The surface this binder covers has two parts: a largely hydrophobic helical face and, beside it, the exposed edge of a β-sheet. It belongs to a putative restriction endonuclease domain-containing protein.

Here is the target sequence: MEKVEIEDKKYISYEDFLDFCDEDTLAEWVNGKMEWYSPASNMHQNLSDWLTAVLRIYVETKKLGIIRSAPFQMKTGPDLSGREPDIIFVRKENLKMLKKTHLDGPADLVVEIISEESRLRDRGEKFAEYEIGGVKEYWILDPDLKRADFFLLKEGRY

And here is our starting minibinder, 64 residues long: DDDDDDETEEERRERIKLKLLVVLIMALPTGDDGEWIITFPDDDKGTKRYRLTPVEIFALIISL

Co-folded model of the target and the binder:
Amino acid sequence: MEKVEIEDKKYISYEDFLDFCDEDTLAEWVNGKMEWYSPASNMHQNLSDWLTAVLRIYVETKKLGIIRSAPFQMKTGPDLSGREPDIIFVRKENLKMLKKTHLDGPADLVVEIISEESRLRDRGEKFAEYEIGGVKEYWILDPDLKRADFFLLKEGRY
Amino acid sequence: DDDDDDETEEERRERIKLKLLVVLIMALPTGDDGEWIITFPDDDKGTKRYRLTPVEIFALIISL
């Protein structure tokens, strides 16, 4: 397909990005630009739904906090991207970060279910961003490679 | 902050069980009996890696 417009290259603030997005918008905010991501595959969606349900039951029965699933924005830090992790957990003590349409700060847990398309991002730039931003636990789940990596932030490092 | 008093053993087991359950949820629908590579954080070595089949994962959950 040919390019239609180039006008969308200009910087957009995160606040304006949030105003543009609705519940059907599949995009992240990176360095002032919208980055669209693909809809989930049937398999990815099935796993995300299952894991969300299990984690939500665990968290809510123990009154630990809240669970949200994509698409839901997390602005990990002031100089970091706006991401839409597959699943986030926020402790009840940290609920002040929860805003109407995004989480303003690092979640206590981020879960990413790897697709072939996202593997490098989830293990690279997102890993670094979550680490710097203070996401306490990061779970990288890769059903295609049959890997599950459970990271815990200790003294600023996973 | 009371977590440190009681959490070390029982809460650690619960967290491990939850993570193992997450792996089972991914593994069981495939019908694949092959090993999963599972990496946990470890206080001494940074990470601890296991190779476990779905049956072994289930057995661990039951025994913990």
């Amino acid at each position: 397909m040919e390019k239609v417009e180039i006008e969308d290259k200009k910087y957009i603030s995160y606040e304006d990005f949030l105003d543009f997005c609705d519940e059907d918008t599949l995009a992240e905010w990176v360095n002032g630009k919208m980055e669209w991501y693909s809809p989930a595959s049937n398999m990815h969606q099935n796993l995300s739904d299952w894991l969300t349900a299990v984690l939500r039951i665990y968290v809510e029965t123990k009154k630990l906090g809240i669970i949200r699933s994509a698409p839901f924005q997390m602005k990990t830090g002031p100089d970091l991207s706006g991401r839409e992790p597959d699943i986030i957990f926020v402790r009840k003590e940290n609920l002040k970060m929860l805003k109407k349409t995004h989480l303003d700060g690092p979640a206590d847990l981020v879960v990413e279910i790897i697709s072939e398309e996202s593997r490098l991002r989830d293990r690279g730039e997102k890993f670094a961003e979550y680490e710097i931003g203070g996401v306490k636990e990061y779970w990288i789940l890769d059903p295609d490679l049959k890997r599950a990596d459970f990271f815990l932030l200790k003294e600023g490092r996973y | 902050d009371d977590d440190d008093d009681d959490e070390t053993e029982e809460e650690r087991r619960e967290r491990i069980k939850l993570k193992l359950l997450v792996v089972l949820i991914m593994a069981l629908p495939t019908g694949d009996d092959g090993e999963w590579i599972i990496t946990f954080p470890d206080d001494d070595k940074g990470t601890k890696r296991y190779r476990l089949t779905p049956v072994e994962i289930f057995a661990l959950i039951i025994s913990l």

Every structure and outcome we discuss is computed, with predicted complexes judged at their interface, and nothing is measured.

The binder's first helix lays L18, V22, I25 and M26 along the target's helical face, while its first strand pairs with the sheet edge from target K146 to F150. Each round mutates the parent sequence, our best design so far, and mutations always name binder residues.

## Round 1

We begin with E14K+L18F+G34D+D43Q, and predicted affinity falls. Salt bridges to target K62 and K154 disappear, while one forms with K146. The phenylalanine leaves target Y58 for L51, V54 and W139, and binder V22 and I25 both lose target L51. Perhaps the ring crowds its own neighbours.

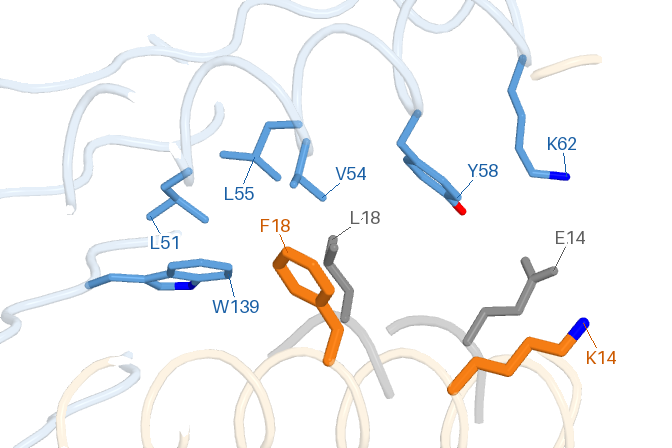
L18F and E14K near target Y58, K62 and W139, with old side chains gray, new ones orange and target residues blue. Each close-up shows one of several predicted models, with close polar atoms joined by dashes; the description keeps to bonds found in a majority of the models.

## Round 2

With T39S+D43S, predicted binding is essentially unchanged, so the parent sequence stays. Serine keeps threonine's strand pairing and its hydrogen bond to target D149. The loop's salt bridge to target K154 goes, apparently at little cost.

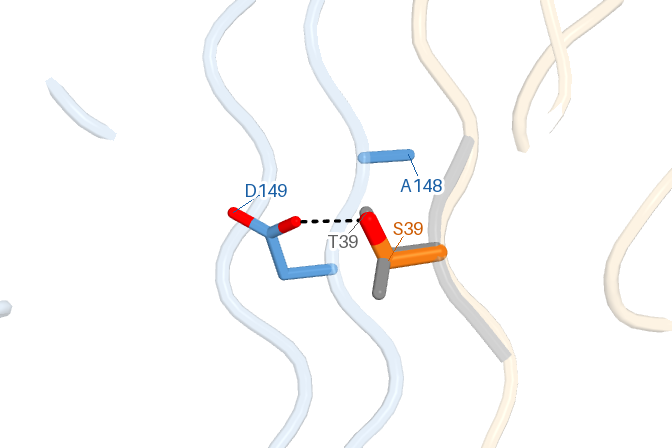
T39S beside target A148 and D149.

## Round 3

L18R+P41L is less likely to bind, by the model. Arginine still lies against target Y58 but gives up L55, and binder E14 loses its salt bridge. L41 gains a backbone hydrogen bond to target F150, so the likelier problem is the charge placed on a hydrophobic face.

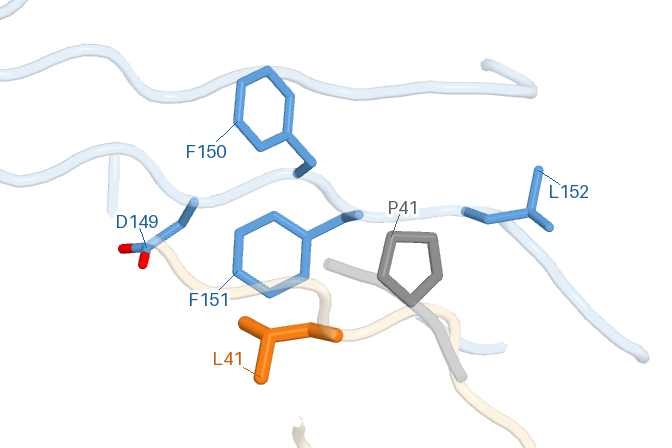
P41L along target F150, F151 and L152.

## Round 4

Next comes E14L+W36Q, and predicted binding is reduced. At the start of the binder's strand, tryptophan covers target P143, K146 and R147, whereas the smaller glutamine only grazes K146. That lost surface may explain the drop, though the salt bridge to target K62 also goes.

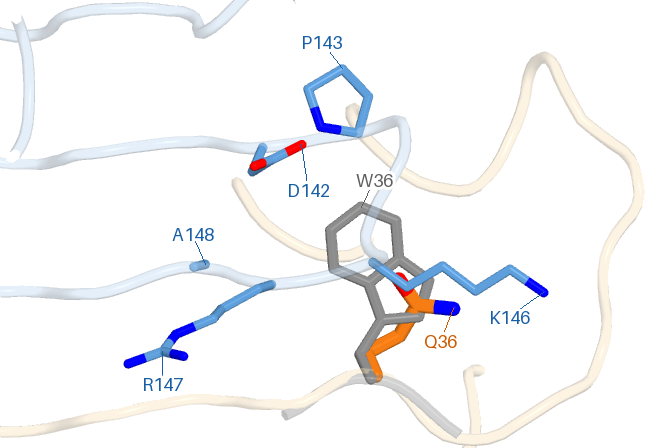
W36Q near target P143, K146 and R147.

## Round 5

For L18K+K19H+D32H+P41R, predicted affinity falls. K18 lets go of target L55, H19 turns a salt bridge with target E137 into a hydrogen bond, and H32 loses target K146. R41 also brings positive charge near target R147. Any of these could contribute.

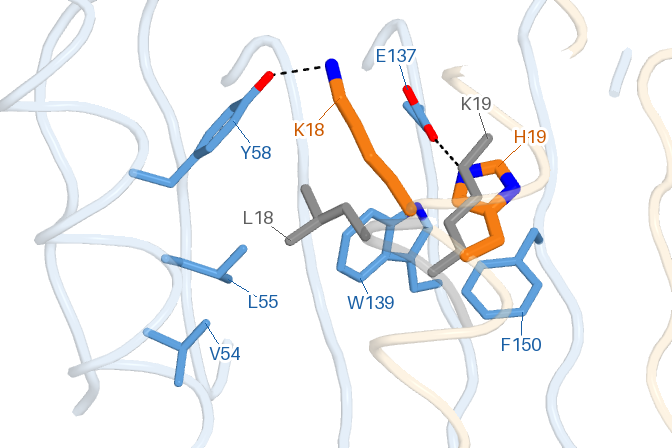
K19H and L18K among target L55, Y58, E137 and W139.

## Round 6

With P29V+F40L, predicted affinity rises, and both mutations enter the parent sequence. Proline, late in the binder's first helix, has no lasting contact. Valine nestles against target N46, L47 and W50, while L40 keeps the strand's contact with target F150. Extending the hydrophobic face is a plausible cause, although the mutations are not tested separately.

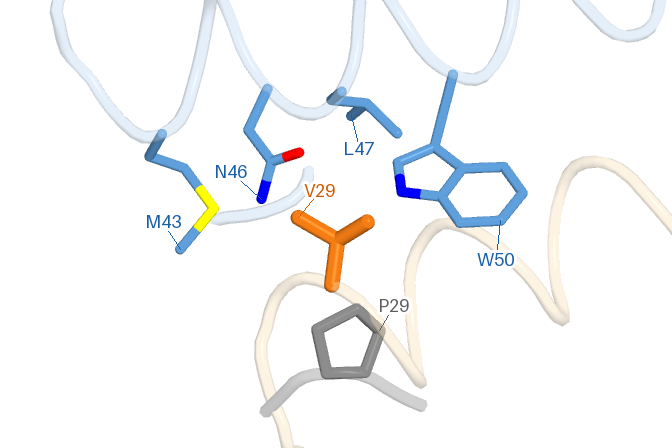
P29V facing target N46, L47 and W50.

## Round 7

R15G+L21D+I37V+D43V leaves predicted binding about the same and is not kept. Glycine drops a hydrogen bond to target Y58, and positions 21 and 43 have little contact to lose. V37 preserves the backbone bonds to target K146 and A148 and still leans on R147.

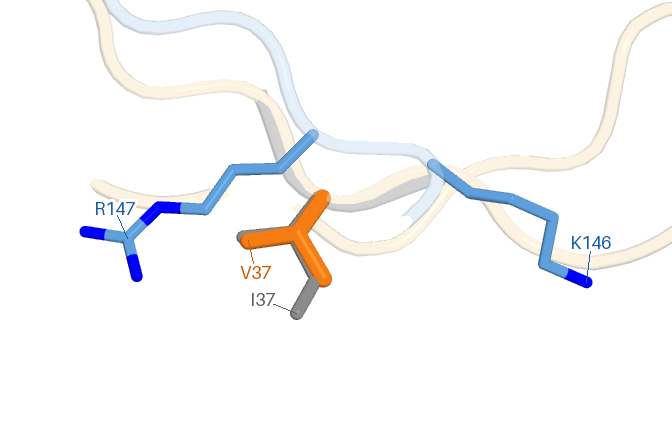
I37V beside target K146 and R147.

## Round 8

After E14G+L21F+I37M+R49V, predicted affinity holds level, and the parent sequence stands. The salt bridge to target K62 is lost, F21 meets target V54, and V49 removes a positive charge near target R147. M37 pairs just as isoleucine does. These effects may be small, or they may cancel.

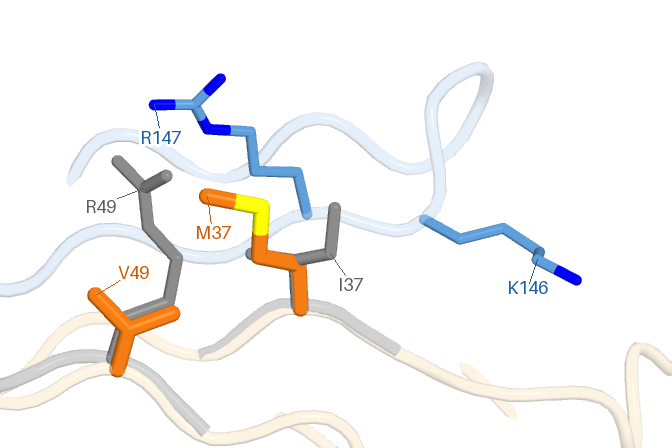
I37M and R49V near target K146 and R147.

## Round 9

I25T+I37T is about as likely to bind as the parent sequence, by the model, and is set aside. T25 keeps target L51 while releasing W50 and V54, and T37 maintains the strand pairing. Position 37 has now accepted valine, methionine and threonine, which suggests its backbone does most of the work.

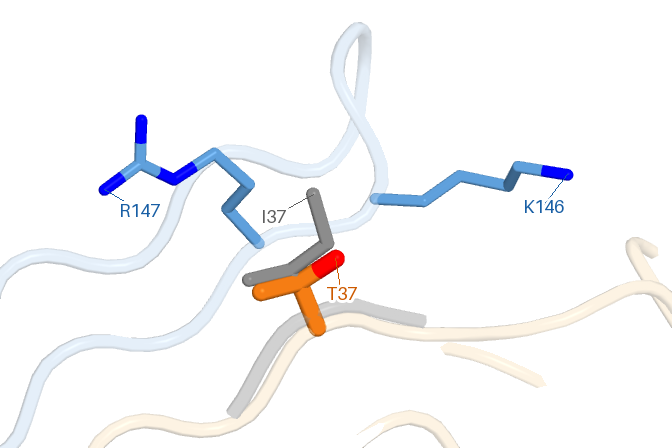
I37T alongside target K146 and R147.

## Round 10

Now take L40Y+P41T+D43A+D44I. Predicted binding is improved, and all four are carried forward. Proline has no backbone NH to donate, whereas T41 forms backbone hydrogen bonds with target F150 and L152 and rests against F151. In the following loop, A43 reaches target R157 and I44 meets target K154 and E155. Y40 stays on target F150.

Longer strand pairing and a better seated loop probably share the credit. A new backbone bond at position 41 also appears in rounds 3 and 5 without rescuing those designs.

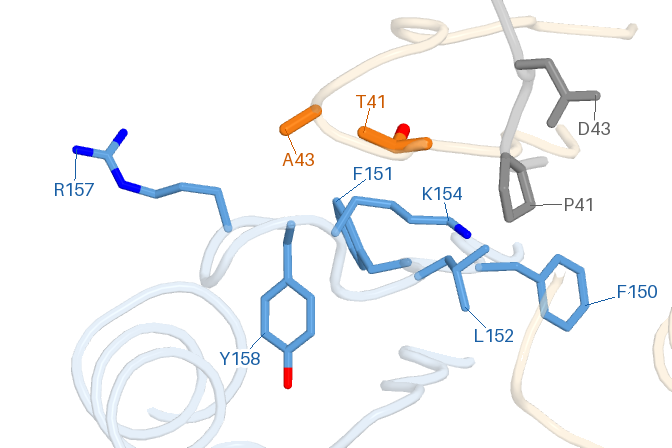
P41T and A43, from D43A, near target F150, L152 and R157.

## Round 11

R15S+E35D makes no real difference to predicted affinity and is not adopted. Serine gives up a faint contact with target Y58, and D35 gains a backbone hydrogen bond to target K146. Both positions seem peripheral.

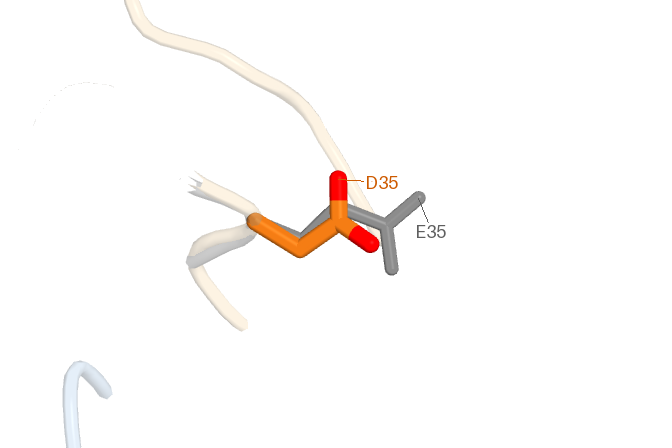
E35D, with no target residue near enough to be drawn.

## Round 12

With D2G+M26R+T39N+Y40W, predicted affinity falls sharply. M26 sits between the target's helix and sheet, touching L47, L141, D142 and P143. Arginine retains only L47 and P143. Since N39 and W40 preserve their strand contacts, the leading suspect is a charge in a site suited to a flexible, nonpolar side chain.

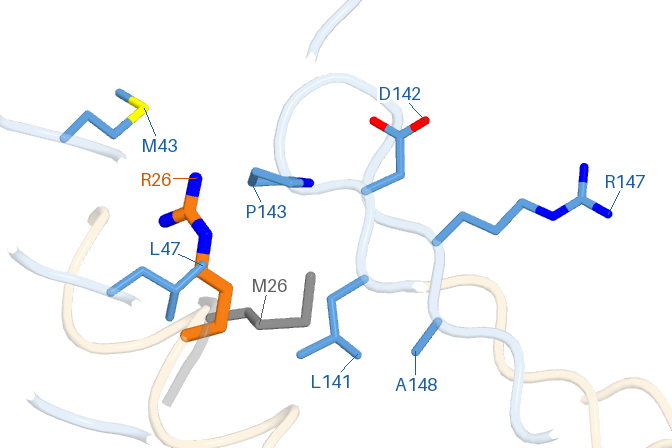
M26R among target L47, L141, D142 and P143.

## Round 13

E14I+I25P+V29N+A43Q is far less likely to bind, by the model. P25 loses target L51 and V54, and the polar N29 loses target N46 and W50. Threonine is tolerated at position 25 despite shedding contacts, so proline may do additional harm by distorting the helix. Q43's new hydrogen bond to target Y158 does not compensate.

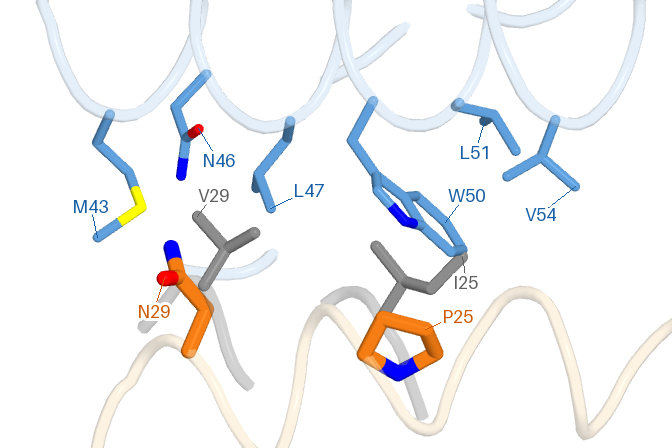
V29N and I25P opposite target L47, W50 and L51.

## Round 14

For E14K+L18F+I25G+Y40H, predicted binding is greatly reduced. As in round 1, K14 loses target K62 and F18 loses target Y58. Glycine now removes nearly all contact at position 25 and may loosen the helix, which could explain the steeper drop. H40 still touches target F150.

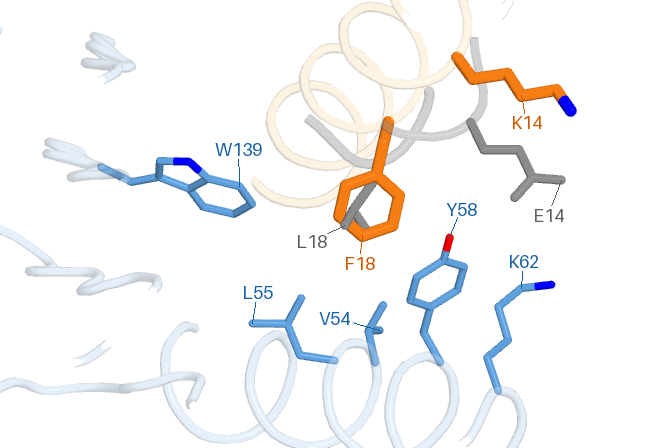
L18F and E14K near target L55, Y58, K62 and W139.

## Round 15

D2E+L18A+V29A+I38L sends predicted affinity steeply down. A18 no longer reaches target L55, Y58 or W139, A29 only skims the target helix, and L38 slips off target F150. All three remain nonpolar, so size and shape appear to matter too.

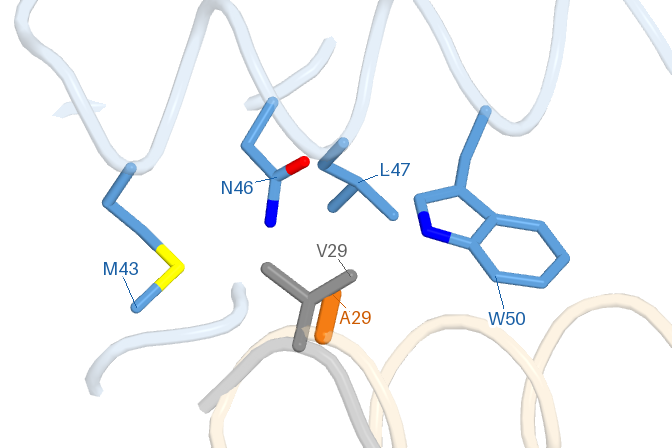
V29A facing target M43, N46, L47 and W50.

## Round 16

With L18D+D42S, the design is much less likely to bind, by the model. The short, charged D18 all but abandons the hydrophobic patch, and binder V22 and I25 lose target L51 and W50, respectively. S42 keeps target L152 but loses K154. Position 18 is the likelier cause, given its other variants.

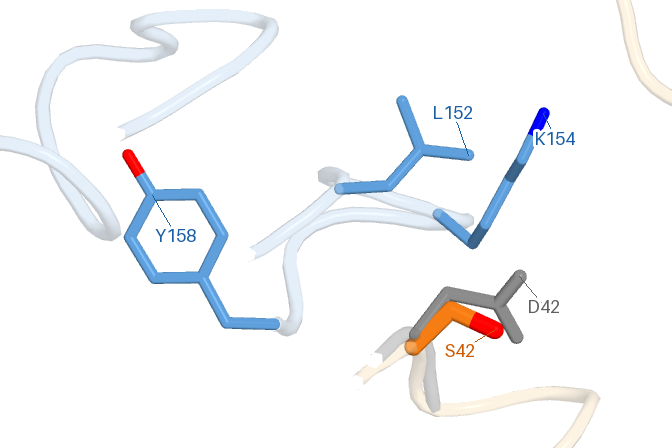
D42S near target L152, K154 and Y158.

## Round 17

A43S+S63A leaves predicted binding effectively unchanged, and we keep the parent sequence. S43 adds hydrogen bonds to the backbone of target K154 and R157, perhaps merely replacing bonds to water. Position 63, in the second helix, has no lasting target contact either way.

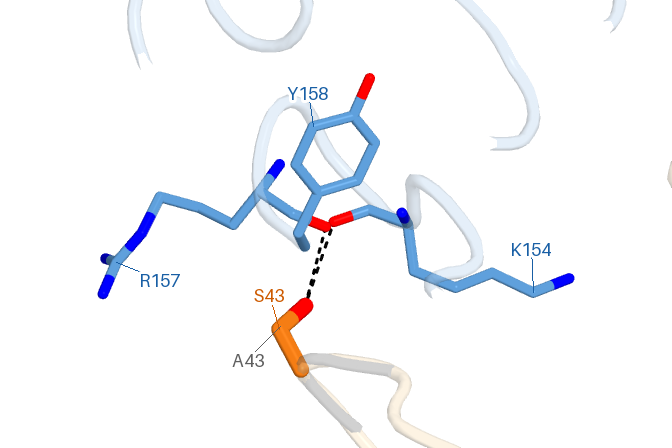
A43S beside target K154, R157 and Y158.

## Round 18

Under R15Y+I38W+T41W+A43V, predicted affinity falls a long way. Y15 and W38 gain contacts, but W41 lacks the backbone bonds to target F150 and L152, and the following loop loses much of its hold. The bulky rings may be prying the paired strands apart.

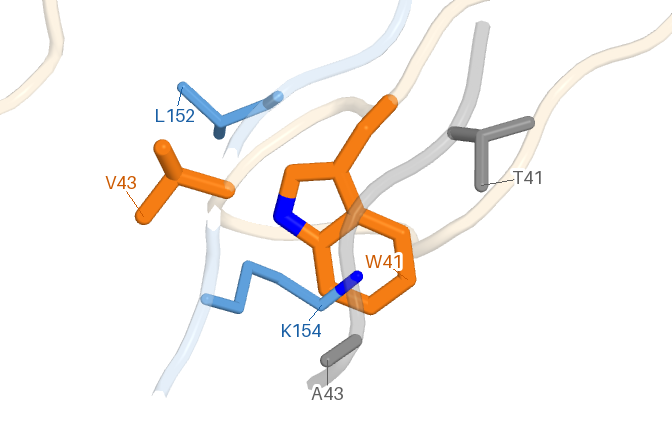
T41W and A43V near target L152 and K154, with the old binder superimposed on the new pose.

## Round 19

With D2K+E14Y+V23E+D42V, predicted binding is strongly reduced. E23 trades valine's hydrophobic contact with target F150 for a hydrogen bond to the backbone of target A148, and burying that charge is probably costly. Y14 also forfeits the salt bridge to target K62, while V42 keeps its loop contacts.

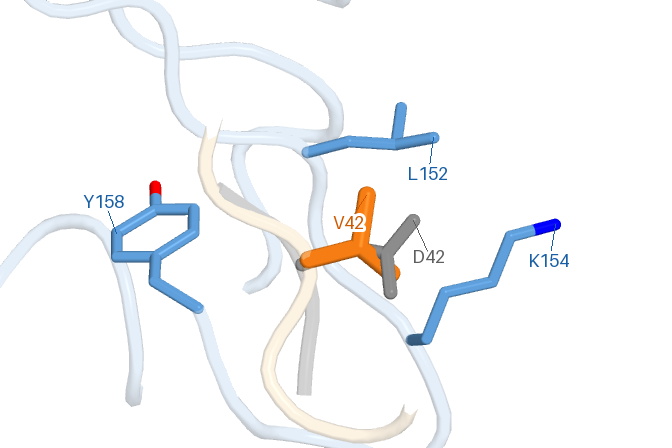
D42V near target L152, K154 and Y158.

## What the predictions favor

The best design overall comes from round 10 and carries P29V+F40Y+P41T+D43A+D44I relative to the start. Its interface is predicted with confidence.

Here is its sequence: DDDDDDETEEERRERIKLKLLVVLIMALVTGDDGEWIITYTDAIKGTKRYRLTPVEIFALIISL

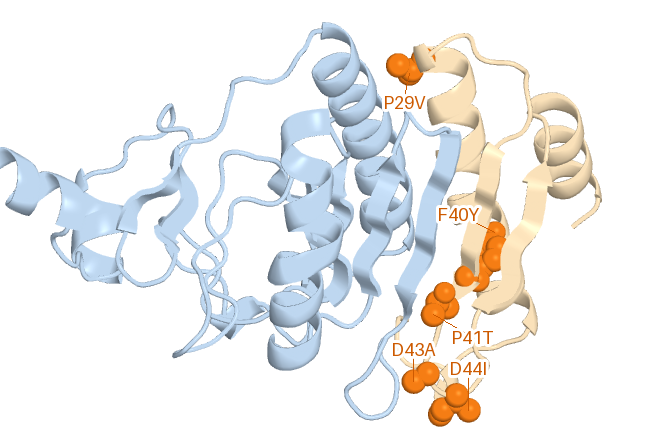
The whole final complex, with the target pale blue, the binder pale orange and side chains that differ from the start as orange spheres.

Because the mutations come in groups, lessons about single positions are inferences. On the binder's helix, the predictions favor a continuous hydrophobic face: leucine at 18, valines at 22, 23 and 29, methionine at 26, and isoleucine at 25, where threonine is tolerated. Every design that replaces L18 has lower predicted affinity. K19 pairs with target E137, while the salt bridge from E14 appears dispensable.

Along the binder's strand, they favor backbone pairing through positions 37, 39 and 41, with W36 and I38 supplying side-chain contact. Positions 37 and 40 allow some variety. Threonine suits 41, followed by a small residue at 43 and isoleucine at 44.

They disfavor charges at 18, 23 and 26, proline or glycine at 25, a smaller or polar residue at 29, and large rings at 38 and 41. As modelled, this target wants closely fitting nonpolar side chains against its helix and an unbroken partner strand along its sheet.